# An antibody at the surface of a winged helix regulator

The target is a winged helix-turn-helix transcriptional regulator from Actinomycetes. The site spans parts of its helices, strands and connecting loops, and mixes hydrophobic side chains with charged groups and accessible backbone.

Target sequence: MSEVERSSQIEECRRIAASWTPVLHALANEERLLIALWLAGSECTVRELEQVTGLRQSLVSYHLQALRKAGLVSASPVGRSNQYRLAHAKLDQLATLIGNLEPETD

Starting antibody Fv: VH: QVQLVESGGGVVKPGGSLRVSCVVSGFIFSYYDMHWVRQAPGKGLEWVSSIHLFSGQTNYAESVKGRFTISRDNAKNSLYLQMNSLRAEDTAVYYCARQQRSDESQSWLDPWGQGTLVTVSS VL: QAVVTQPPSVSGAPGQRVIISCTGSGSDIEGLYAVHWYQQLPGTAPKLLIYGDDKRASGVPDRFSGSKSGTSASLAITGLQAEDEADYYCQSRGDFFLLVFGGGTKLTVL

Modelled complex:
């Protein structure tokens, strides 16, 4: 294996780590993970998330913004409110990445 | 292939109890909210109940609240509806349905089972 | 509480266009959540046609289309065919995770 091939493999791993670190950081909070678990079943308004999580509106909105910036939720207007939904495709990609870390049983 | 198969329908008297079941296959059951929807003979669709995939939170139509209990057993790929204090107006075909999982929209039901008939008759 | 309302019936001749409306009211959001449409042929379970207001389910011909504006949604069927004769239901959600179905619309092909 050439020095160029070895260096290229290291840079690929660094790119993967850099791209997924912000996503993992957004989920590494108990309140944001709680919100994500609720959104896994059904899209929610802020008011619905307040009711099911017990968090105040400003805190729900703050956490939704952090999740949205990480690409983990999206928002759609409905009447005078926004509905938030989980980015399932992004999470499927994360699940694949995490799965690749598990050692093979052999 | 995705399949939802209801069972447990039958004839009961008013005030009686009955449990209907739905066995699923072809998808990871624990990843989805599940619903019961009913249709009285010659009538439209009426949503009955739902259960959340993680929290186990249940929701009920006002017409069945306090009388019906939805539950799930993920190890058996099974959804249940326990129906107590049955009334004539509970006569219907009971469908189980999966709440679909998508980035584009949510709260739609796909697929549906073929239903099981519950008849409440004296 | 949230309600969606459909006309009880519509009719059209083969090849024509029909529209089935679904009008929402009574929600806390003062609007209409995403609308989905189901076709039910006699003696069968409902089958998804349209989800998310305007997206066709797999295998649904492009002569079926959906739209939503304000508190009203529509299912349009163009090039009407005899086999389109069925009951059609719109479905949305109410507040706090409830689902709501319209009363259904019987389509007759003349």
């Amino acid at each position: 294996m050439s020095e160029v091939e070895r260096s290229s493999q290291i840079e690929e791993c660094r790119r993967i780590a850099a791209s997924w670190t912000p996503v993992l950081h957004a989920l590494a909070n108990e309140e944001r993970l709680l919100i994500a678990l609720w959104l896994a079943g059904s899209e929610c308004t802020v008011r619905e998330l307040e009711q099911v999580t017990g968090l105040r509106q400003s805190l729900v909105s703050y956490h939704l913004q952090a999740l949205r910036k990480a690409g983990l939720v999206s928002a759609s207007p409905v009447g005078r409110s926004n509905q938030y939904r989980l980015a399932h495709a992004k999470l499927d990609q994360l699940a694949t990445l995490i799965g690749n870390l598990e050692p093979e049983t052999d | 292939q995705v399949q939802l198969v209801e069972s447990g329908g039958g004839v009961v008297k008013p005030g009686g109890s009955l449990r209907v079941s739905c066995v699923v296959s072809g998808f990871i059951f624990s990843y989805y909210d599940m619903h019961w929807v009913r249709q009285a003979p010659g009538k439209g669709l009426e949503w009955v109940s739902s259960i959340h995939l993680f929290s186990g939170q249940t929701n009920y139509a006002e017409s069945v609240k306090g009388r019906f209990t939805i539950s799930r057993d993920n190890a058996k790929n099974s959804l249940y509806l326990q129906m107590n204090s049955l009334r004539a107006e509970d006569t219907a075909v009971y469908y189980c349905a999966r709440q679909q999982r998508s980035d584009e929209s949510q709260s739609w039901l796909d697929p549906w089972g073929q239903g099981t008939l519950v008849t409440v008759s004296s | 509480q949230a309600v969606v309302t459909q006309p009880p019936s519509v009719s059209g001749a083969p090849g024509q266009r029909v529209i089935i409306s679904c009008t929402g009211s009574g929600s806390d959001i003062e609007g209409l959540y995403a609308v989905h449409w189901y076709q039910q042929l006699p003696g069968t379970a409902p089958k998804l046609l349209i989800y998310g207001d305007d997206k066709r389910a797999s295998g649904v011909p492009d002569r079926f289309s959906g739209s939503k504006s304000g508190t009203s949604a529509s299912l349009a069927i163009t090039g009407l065919q005899a086999e389109d004769e069925a009951d059609y239901y719109c479905q949305s959600r109410g507040d706090f995770f409830l689902l709501v179905f319209g009363g259904g619309t019987k389509l007759t092909v003349l």

Every structure here is predicted, and every binding outcome is inferred from those structures without any measurement. Antibody residues are marked HC (heavy chain) or LC (light chain), and unmarked residues belong to the target. Numbering runs sequentially along each chain. Each design is built from and compared with the best so far, called the reference.

## The hydrophobic contacts at Val78 and Leu37

The first design changes LC isoleucine 29 to threonine in CDR-L1. The isoleucine rests against the target's Val78, and its backbone hydrogen bonds to the backbone of Arg80. The calculation favors the edit. LC Thr29 keeps both contacts and adds packing against Ser81, while HC Ser107 gains a hydrogen bond to Ser42. Threonine may suit this partly polar spot because it keeps a branched shape while offering a hydroxyl. This design becomes the reference.

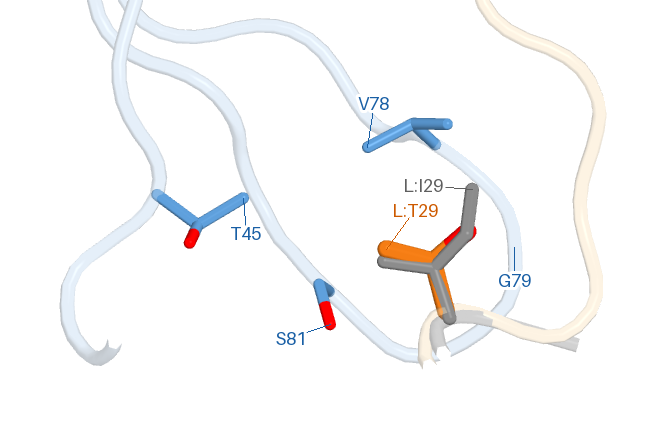
LC isoleucine 29 (gray) to threonine (orange), with the target's Thr45, Val78, Gly79 and Ser81 in blue. Dashes in these pictures mark polar contacts in a single prediction; the text goes by what most predictions agree on, which may be fewer bonds.

The next design combines HC phenylalanine 54 to serine, LC leucine 32 to isoleucine and LC tyrosine 33 to arginine. HC Phe54, in CDR-H2, covers Leu37 and Ala40. In CDR-L1, LC Leu32 grazes Val78 and LC Tyr33 lies against Val78 and Gln83. The combination is strongly disfavored by the calculation, and no reliable binding pose emerges. Removing two aromatic rings from the interface is a plausible cause, though the edits cannot be judged separately.

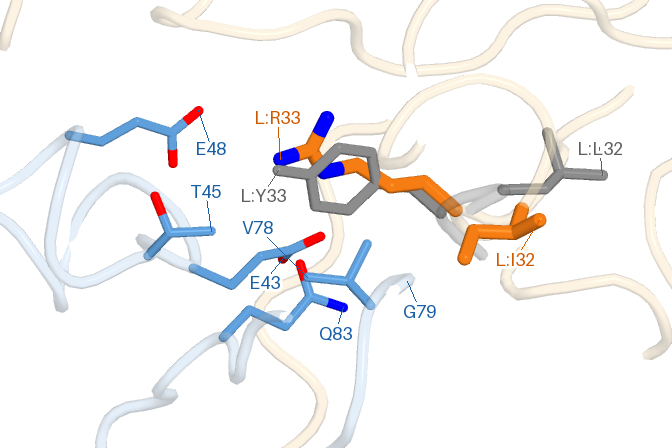
LC tyrosine 33 to arginine and LC leucine 32 to isoleucine, near the target's Glu48, Val78 and Gln83.

A single edit takes HC phenylalanine 54 to leucine, replacing the ring that lies over the helical residues Leu37 and Ala40. This is expected to reduce affinity. Leucine reaches Leu37 but loses Ala40, and CDR-H3 loses hydrogen bonds to Ser42, Glu43 and Arg85. The patch seems to need the breadth of the ring as well as its hydrophobicity.

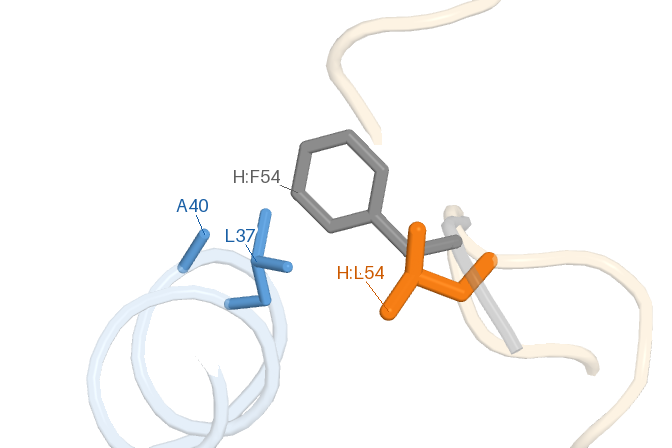
HC phenylalanine 54 to leucine, beside the target's Leu37 and Ala40.

## The rim around CDR-H3 and CDR-L1

In CDR-H3, HC serine 105 to aspartate alters a residue that only brushes Arg85. The calculation disfavors it. Despite the opposite charges, the aspartate forms no salt bridge with Arg85. A backbone hydrogen bond to that arginine passes from HC Asp103 to HC Glu104, and HC Ser107 loses its bonds to Ser42 and Glu43. A third consecutive acidic residue may unsettle the loop.

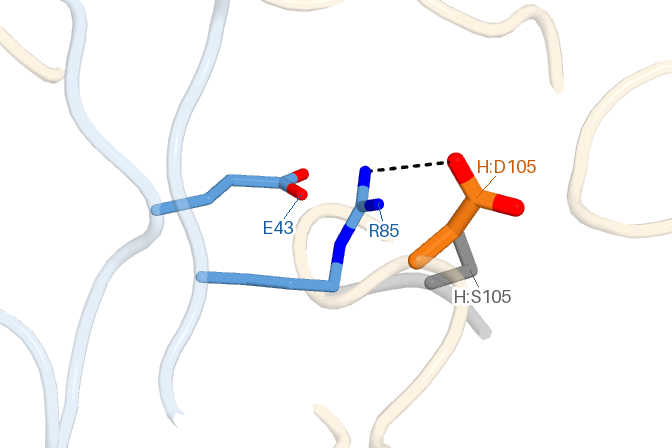
HC serine 105 to aspartate, with the target's Glu43 and Arg85.

LC leucine 32 to phenylalanine enlarges a side chain in glancing contact with Val78. Affinity is expected to fall. The ring finds no lasting partner, LC Asp28 loses its salt bridge to Arg47, and LC Thr29 loses its contacts with Val78 and Arg80. The added bulk probably shifts CDR-L1.

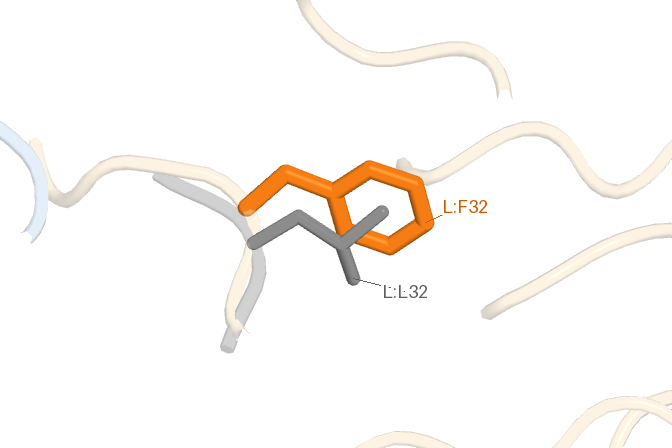
LC leucine 32 to phenylalanine, with no target residue near enough to be shown.

Another design joins HC glutamine 57 to leucine, HC aspartate 103 to threonine and LC aspartate 28 to alanine. HC Gln57 leans on Trp38, and LC Asp28 pairs with Arg47. HC Asp103 sits against Ala87 and His88, hydrogen bonds to the backbone of His88 and Ala89, and bonds to Arg85 through its own backbone. These edits are expected to reduce affinity sharply. The complex cannot be modelled with confidence, perhaps because polar anchors are removed from both chains at once.

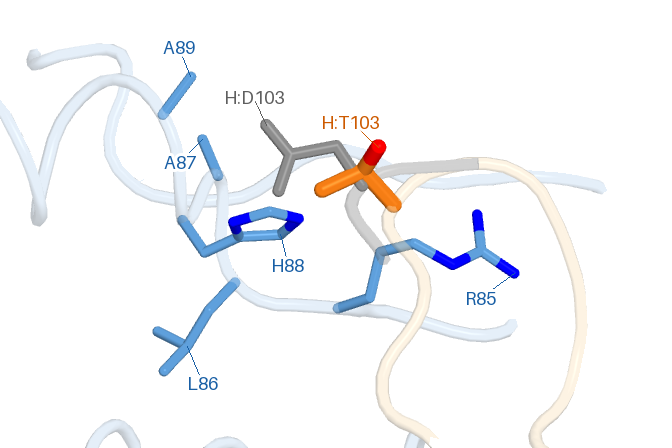
HC aspartate 103 to threonine, beside the target's Arg85 through Ala89.

## The Ser42 loop and Glu48

HC serine 107 to histidine replaces a CDR-H3 residue that hydrogen bonds to Ser42 and Glu43. This design is disfavored by the calculation. Histidine touches both residues without bonding to them, and HC Asp103 loses its backbone bond to Arg85. New hydrogen bonds from HC Asp33 to Ser42 and from HC Arg101 to the Ala40 backbone apparently do not repay the cost of fitting in a larger residue.

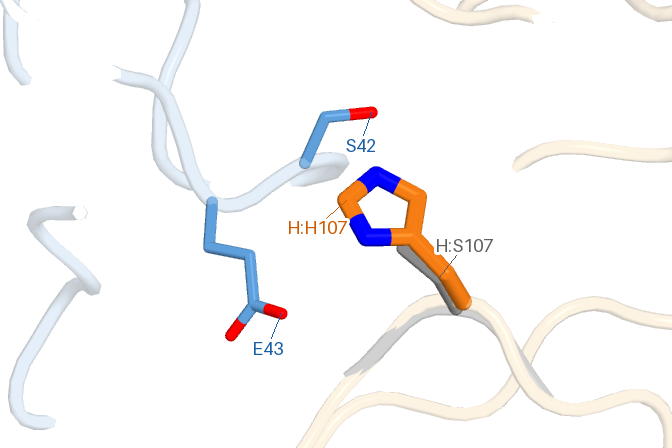
HC serine 107 to histidine, with the target's Ser42 and Glu43.

In CDR-L3, LC phenylalanine 97 to tyrosine adds a hydroxyl to a ring nestled against Cys44, Glu48 and Val52. The edit is expected to reduce affinity. Tyrosine hydrogen bonds to Trp38 and the Glu48 backbone and lies against Trp38, Ser42 and Cys44, but it leaves Val52. HC Ser107 also loses its bond to Glu43. Satisfying the hydroxyl may pull the ring out of a better hydrophobic fit.

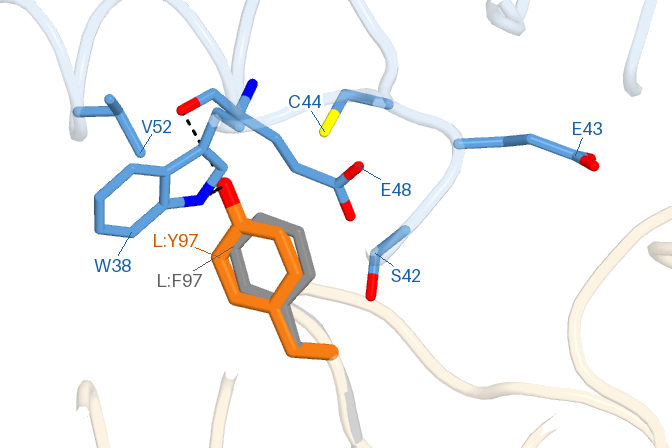
LC phenylalanine 97 to tyrosine, among the target's Trp38, Ser42, Cys44, Glu48 and Val52.

In the same antibody loop comes LC arginine 93 to lysine. The arginine forms a salt bridge with Glu48 and a hydrogen bond to the Glu43 backbone. The calculation disfavors the swap. Lysine keeps the salt bridge but drops the hydrogen bond, suggesting that arginine's broad guanidinium group is better able to serve both partners.

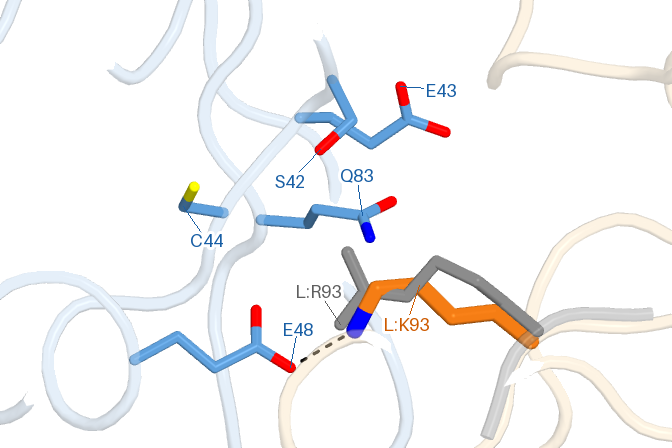
LC arginine 93 to lysine, near the target's Glu43 and Glu48.

LC arginine 93 to glutamine replaces that link to Glu43 and Glu48 with a shorter, neutral side chain. A large loss of affinity is expected, and the prediction settles on no trustworthy pose. Set beside lysine, this suggests that the positive charge matters a great deal, possibly because the acidic LC Asp95 also lies close to Glu48.

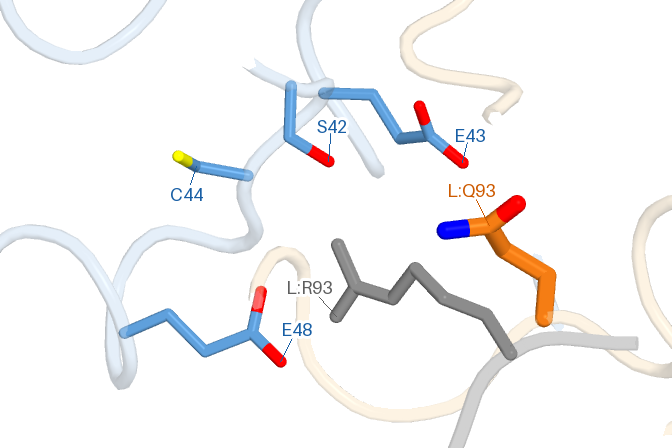
LC arginine 93 to glutamine, overlaid on the reference pose with the target's Ser42, Glu43, Cys44 and Glu48.

HC glutamine 106 to tyrosine changes a CDR-H3 residue that contacts Ser42, Glu43 and Arg85 and hydrogen bonds to His88 and the Glu43 backbone. Predicted affinity is essentially unchanged, and the reference stays. Tyrosine adds packing against Gly41 and His88, keeps the His88 bond, and bonds to the backbone of Leu39 and Leu86 instead of Glu43. HC Arg101 gains a bond to the Ala40 backbone, while HC Ser107 loses its bonds to Ser42 and Glu43. Gains and losses appear to cancel.

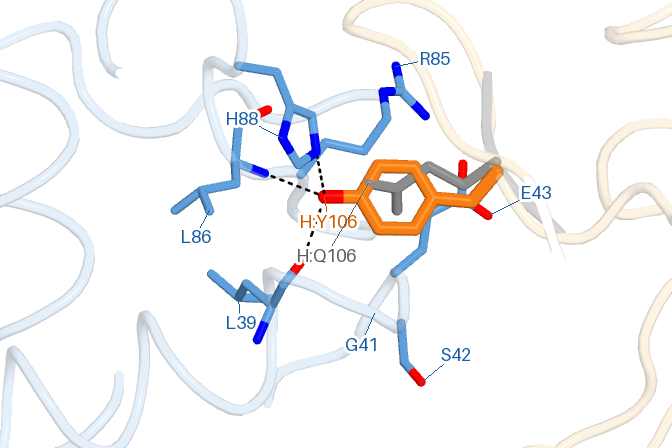
HC glutamine 106 to tyrosine, with the target's Leu39, Glu43, Arg85, Leu86 and His88.

## Around Trp38, Gly79 and His88

HC histidine 52 to proline edits a CDR-H2 residue that rests on Trp38 and hydrogen bonds to its backbone. The calculation strongly disfavors this design and cannot place the antibody reliably. Proline cannot donate a hydrogen bond, and its constrained backbone may also distort the loop.

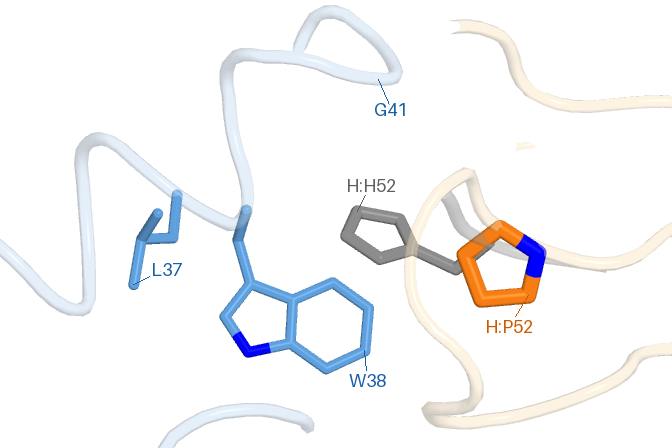
HC histidine 52 to proline, overlaid on the reference pose with the target's Leu37, Trp38 and Gly41.

LC glycine 31 to asparagine adds a side chain where CDR-L1 skims Val78 and Gly79. It is expected to reduce affinity. Asparagine settles against Gly79, but LC Thr29 loses its Arg80 backbone bond and its Ser81 contact. Glycine's small size or flexibility probably helps the loop make those contacts.

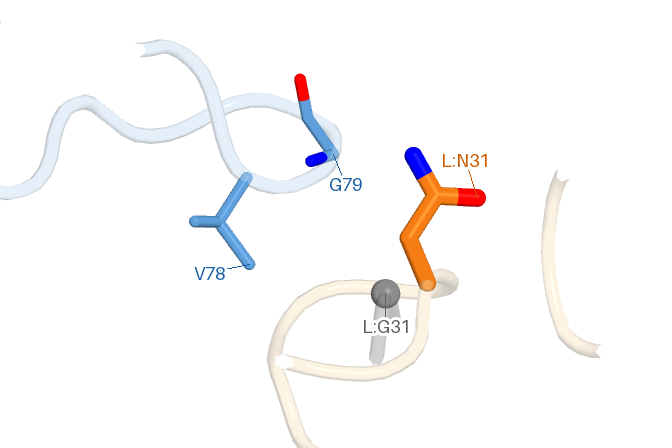
LC glycine 31 to asparagine, beside the target's Val78 and Gly79.

HC serine 102 to arginine lengthens a CDR-H3 residue in faint contact with Arg85 and His88. The result is heavily disfavored by the calculation. Arginine merely grazes His88, while HC Asp103 loses its Ala87 contact and its bond to the Ala89 backbone. HC Arg101 gains contact with Ala40, and LC Arg93 a bond to Ser42. Disturbing HC Asp103 may contribute, but the contacts do not fully explain so large an effect.

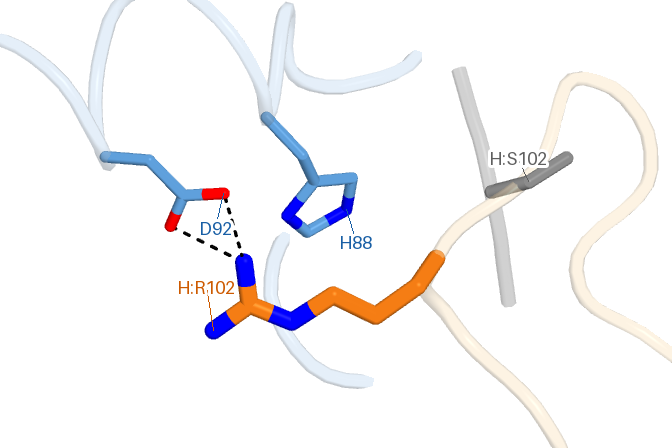
HC serine 102 to arginine, with the target's His88 and Asp92.

## The Glu48 helix and its surroundings

One design combines HC serine 102 to aspartate, LC leucine 32 to valine and LC arginine 93 to phenylalanine. The serine lightly touches Arg85 and His88, the leucine brushes Val78, and the arginine holds Glu43 and Glu48. Affinity is expected to drop steeply, and no dependable pose is found. Losing the Glu48 salt bridge would fit the earlier glutamine result, although the other edits may contribute.

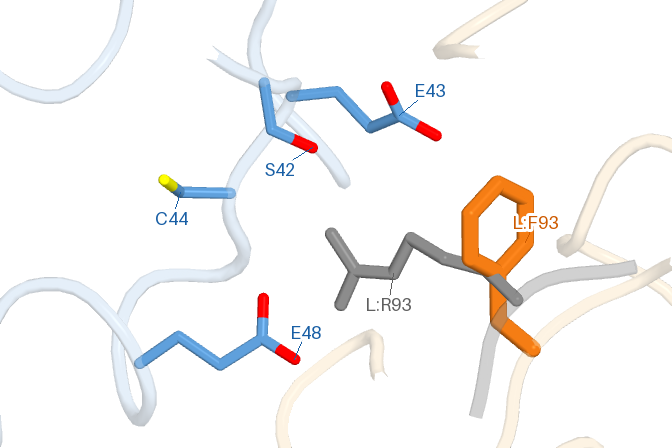
LC arginine 93 to phenylalanine, overlaid on the reference pose near the target's Glu43 and Glu48.

HC phenylalanine 54 to histidine comes together with LC tyrosine 33 to isoleucine and LC phenylalanine 97 to valine. The first of the original rings covers Leu37 and Ala40, the second Val78 and Gln83, and the third Cys44, Glu48 and Val52. The calculation disfavors this set by a wide margin and leaves the binding geometry uncertain. Smaller or more polar replacements probably weaken several packing patches together.

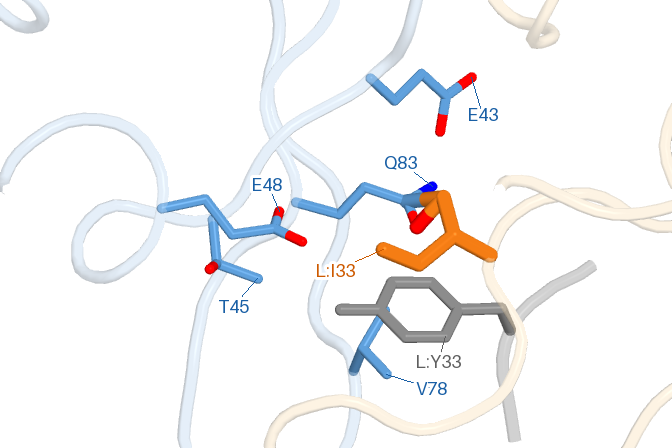
LC tyrosine 33 to isoleucine, near the target's Thr45, Val78 and Gln83.

Next are HC aspartate 33 to asparagine, HC glutamine 106 to threonine and LC phenylalanine 96 to tyrosine. HC Asp33, in CDR-H1, touches Gly41, and HC Gln106 spans Ser42, Glu43, Arg85 and His88. LC Phe96, in CDR-L3, lies along Arg47, Glu48 and Gln51, with its backbone bonded to Glu48. Together the edits are expected to enhance affinity, and all three enter the reference.

HC Asn33 adds a hydrogen bond to the Gly41 backbone, plausibly because an amide can donate to a carbonyl where a carboxylate cannot. HC Thr106 confines itself to hydrogen bonds with Glu43. LC Tyr96 keeps the Glu48 and Gln51 contacts but leaves Arg47, and HC Ser107 loses its bonds to Ser42 and Glu43. Better pairing with the target's backbone may explain the gain, but no single edit can be credited.

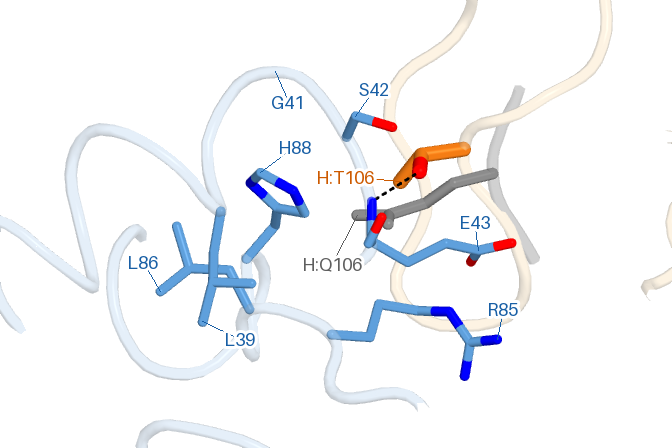
HC glutamine 106 to threonine, with the target's Ser42, Glu43, Arg85 and His88.

LC tyrosine 96 to glutamate then replaces the ring lying against Glu48 and Gln51. The calculation disfavors it. Glutamate keeps the backbone bond to Glu48 and adds a hydrogen bond to Gln51, but no longer packs against Glu48. LC Asp95 is no longer close to Glu48, while HC Phe54 loses Ala40 and HC Ser55 loses Trp38. Another negative charge near Glu48 may nudge the whole antibody out of position.

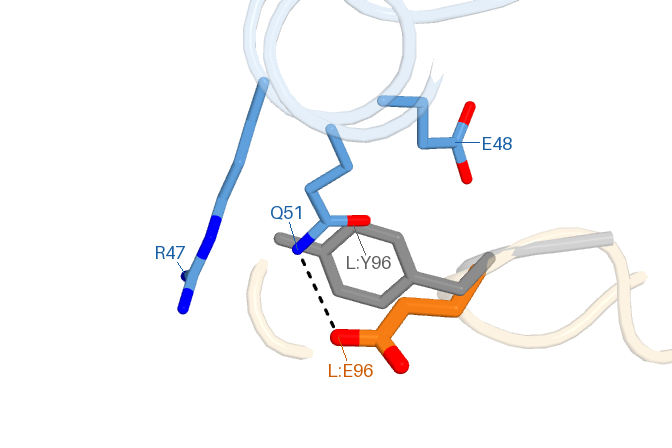
LC tyrosine 96 to glutamate, beside the target's Arg47, Glu48 and Gln51.

## The whole interface

The best design carries LC isoleucine 29 to threonine, HC aspartate 33 to asparagine, HC glutamine 106 to threonine and LC phenylalanine 96 to tyrosine. The calculation strongly favors it over the starting antibody, with moderate confidence in the predicted interface.

Final design: VH: QVQLVESGGGVVKPGGSLRVSCVVSGFIFSYYNMHWVRQAPGKGLEWVSSIHLFSGQTNYAESVKGRFTISRDNAKNSLYLQMNSLRAEDTAVYYCARQQRSDESTSWLDPWGQGTLVTVSS VL: QAVVTQPPSVSGAPGQRVIISCTGSGSDTEGLYAVHWYQQLPGTAPKLLIYGDDKRASGVPDRFSGSKSGTSASLAITGLQAEDEADYYCQSRGDYFLLVFGGGTKLTVL

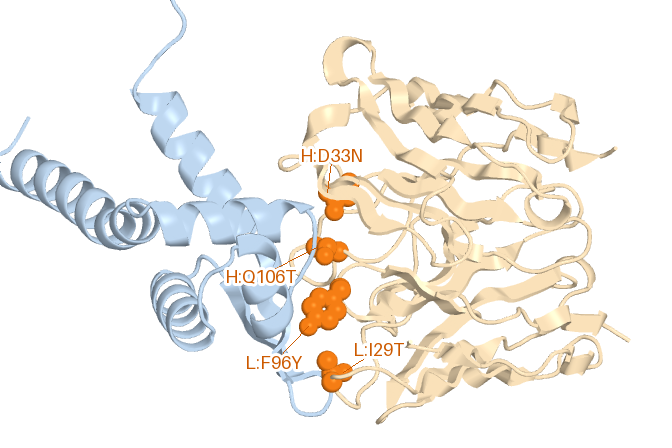
The final complex, with the target in pale blue, the antibody in pale orange and the side chains that differ from the start as orange spheres.

The predictions favor a binder that meets Glu48 with arginine at LC 93, where it can also reach the Glu43 backbone. They favor phenylalanine at HC 54, over Leu37 and Ala40, and at LC 97, against Cys44 and Val52. An aromatic ring suits LC 96, and a small polar threonine suits LC 29. The best design also keeps LC Tyr33 against Val78, though that position is never edited alone.

Much of the remaining modelled interface rests on hydrogen bonds to the target's backbone: HC His52 to Trp38, HC Asn33 and HC Gln99 to Gly41, HC Thr106 to Glu43, and HC Asp103 to His88 and Ala89. These positions appear to call for polar side chains, with room for different sizes at HC 106.

The predictions argue against added bulk at LC 31, LC 32, HC 102 and HC 107, acidic residues at HC 105 and LC 96, proline at HC 52, and loss of the positive charge at LC 93. On this surface, a new contact is seldom favored when it displaces those that neighboring residues already make.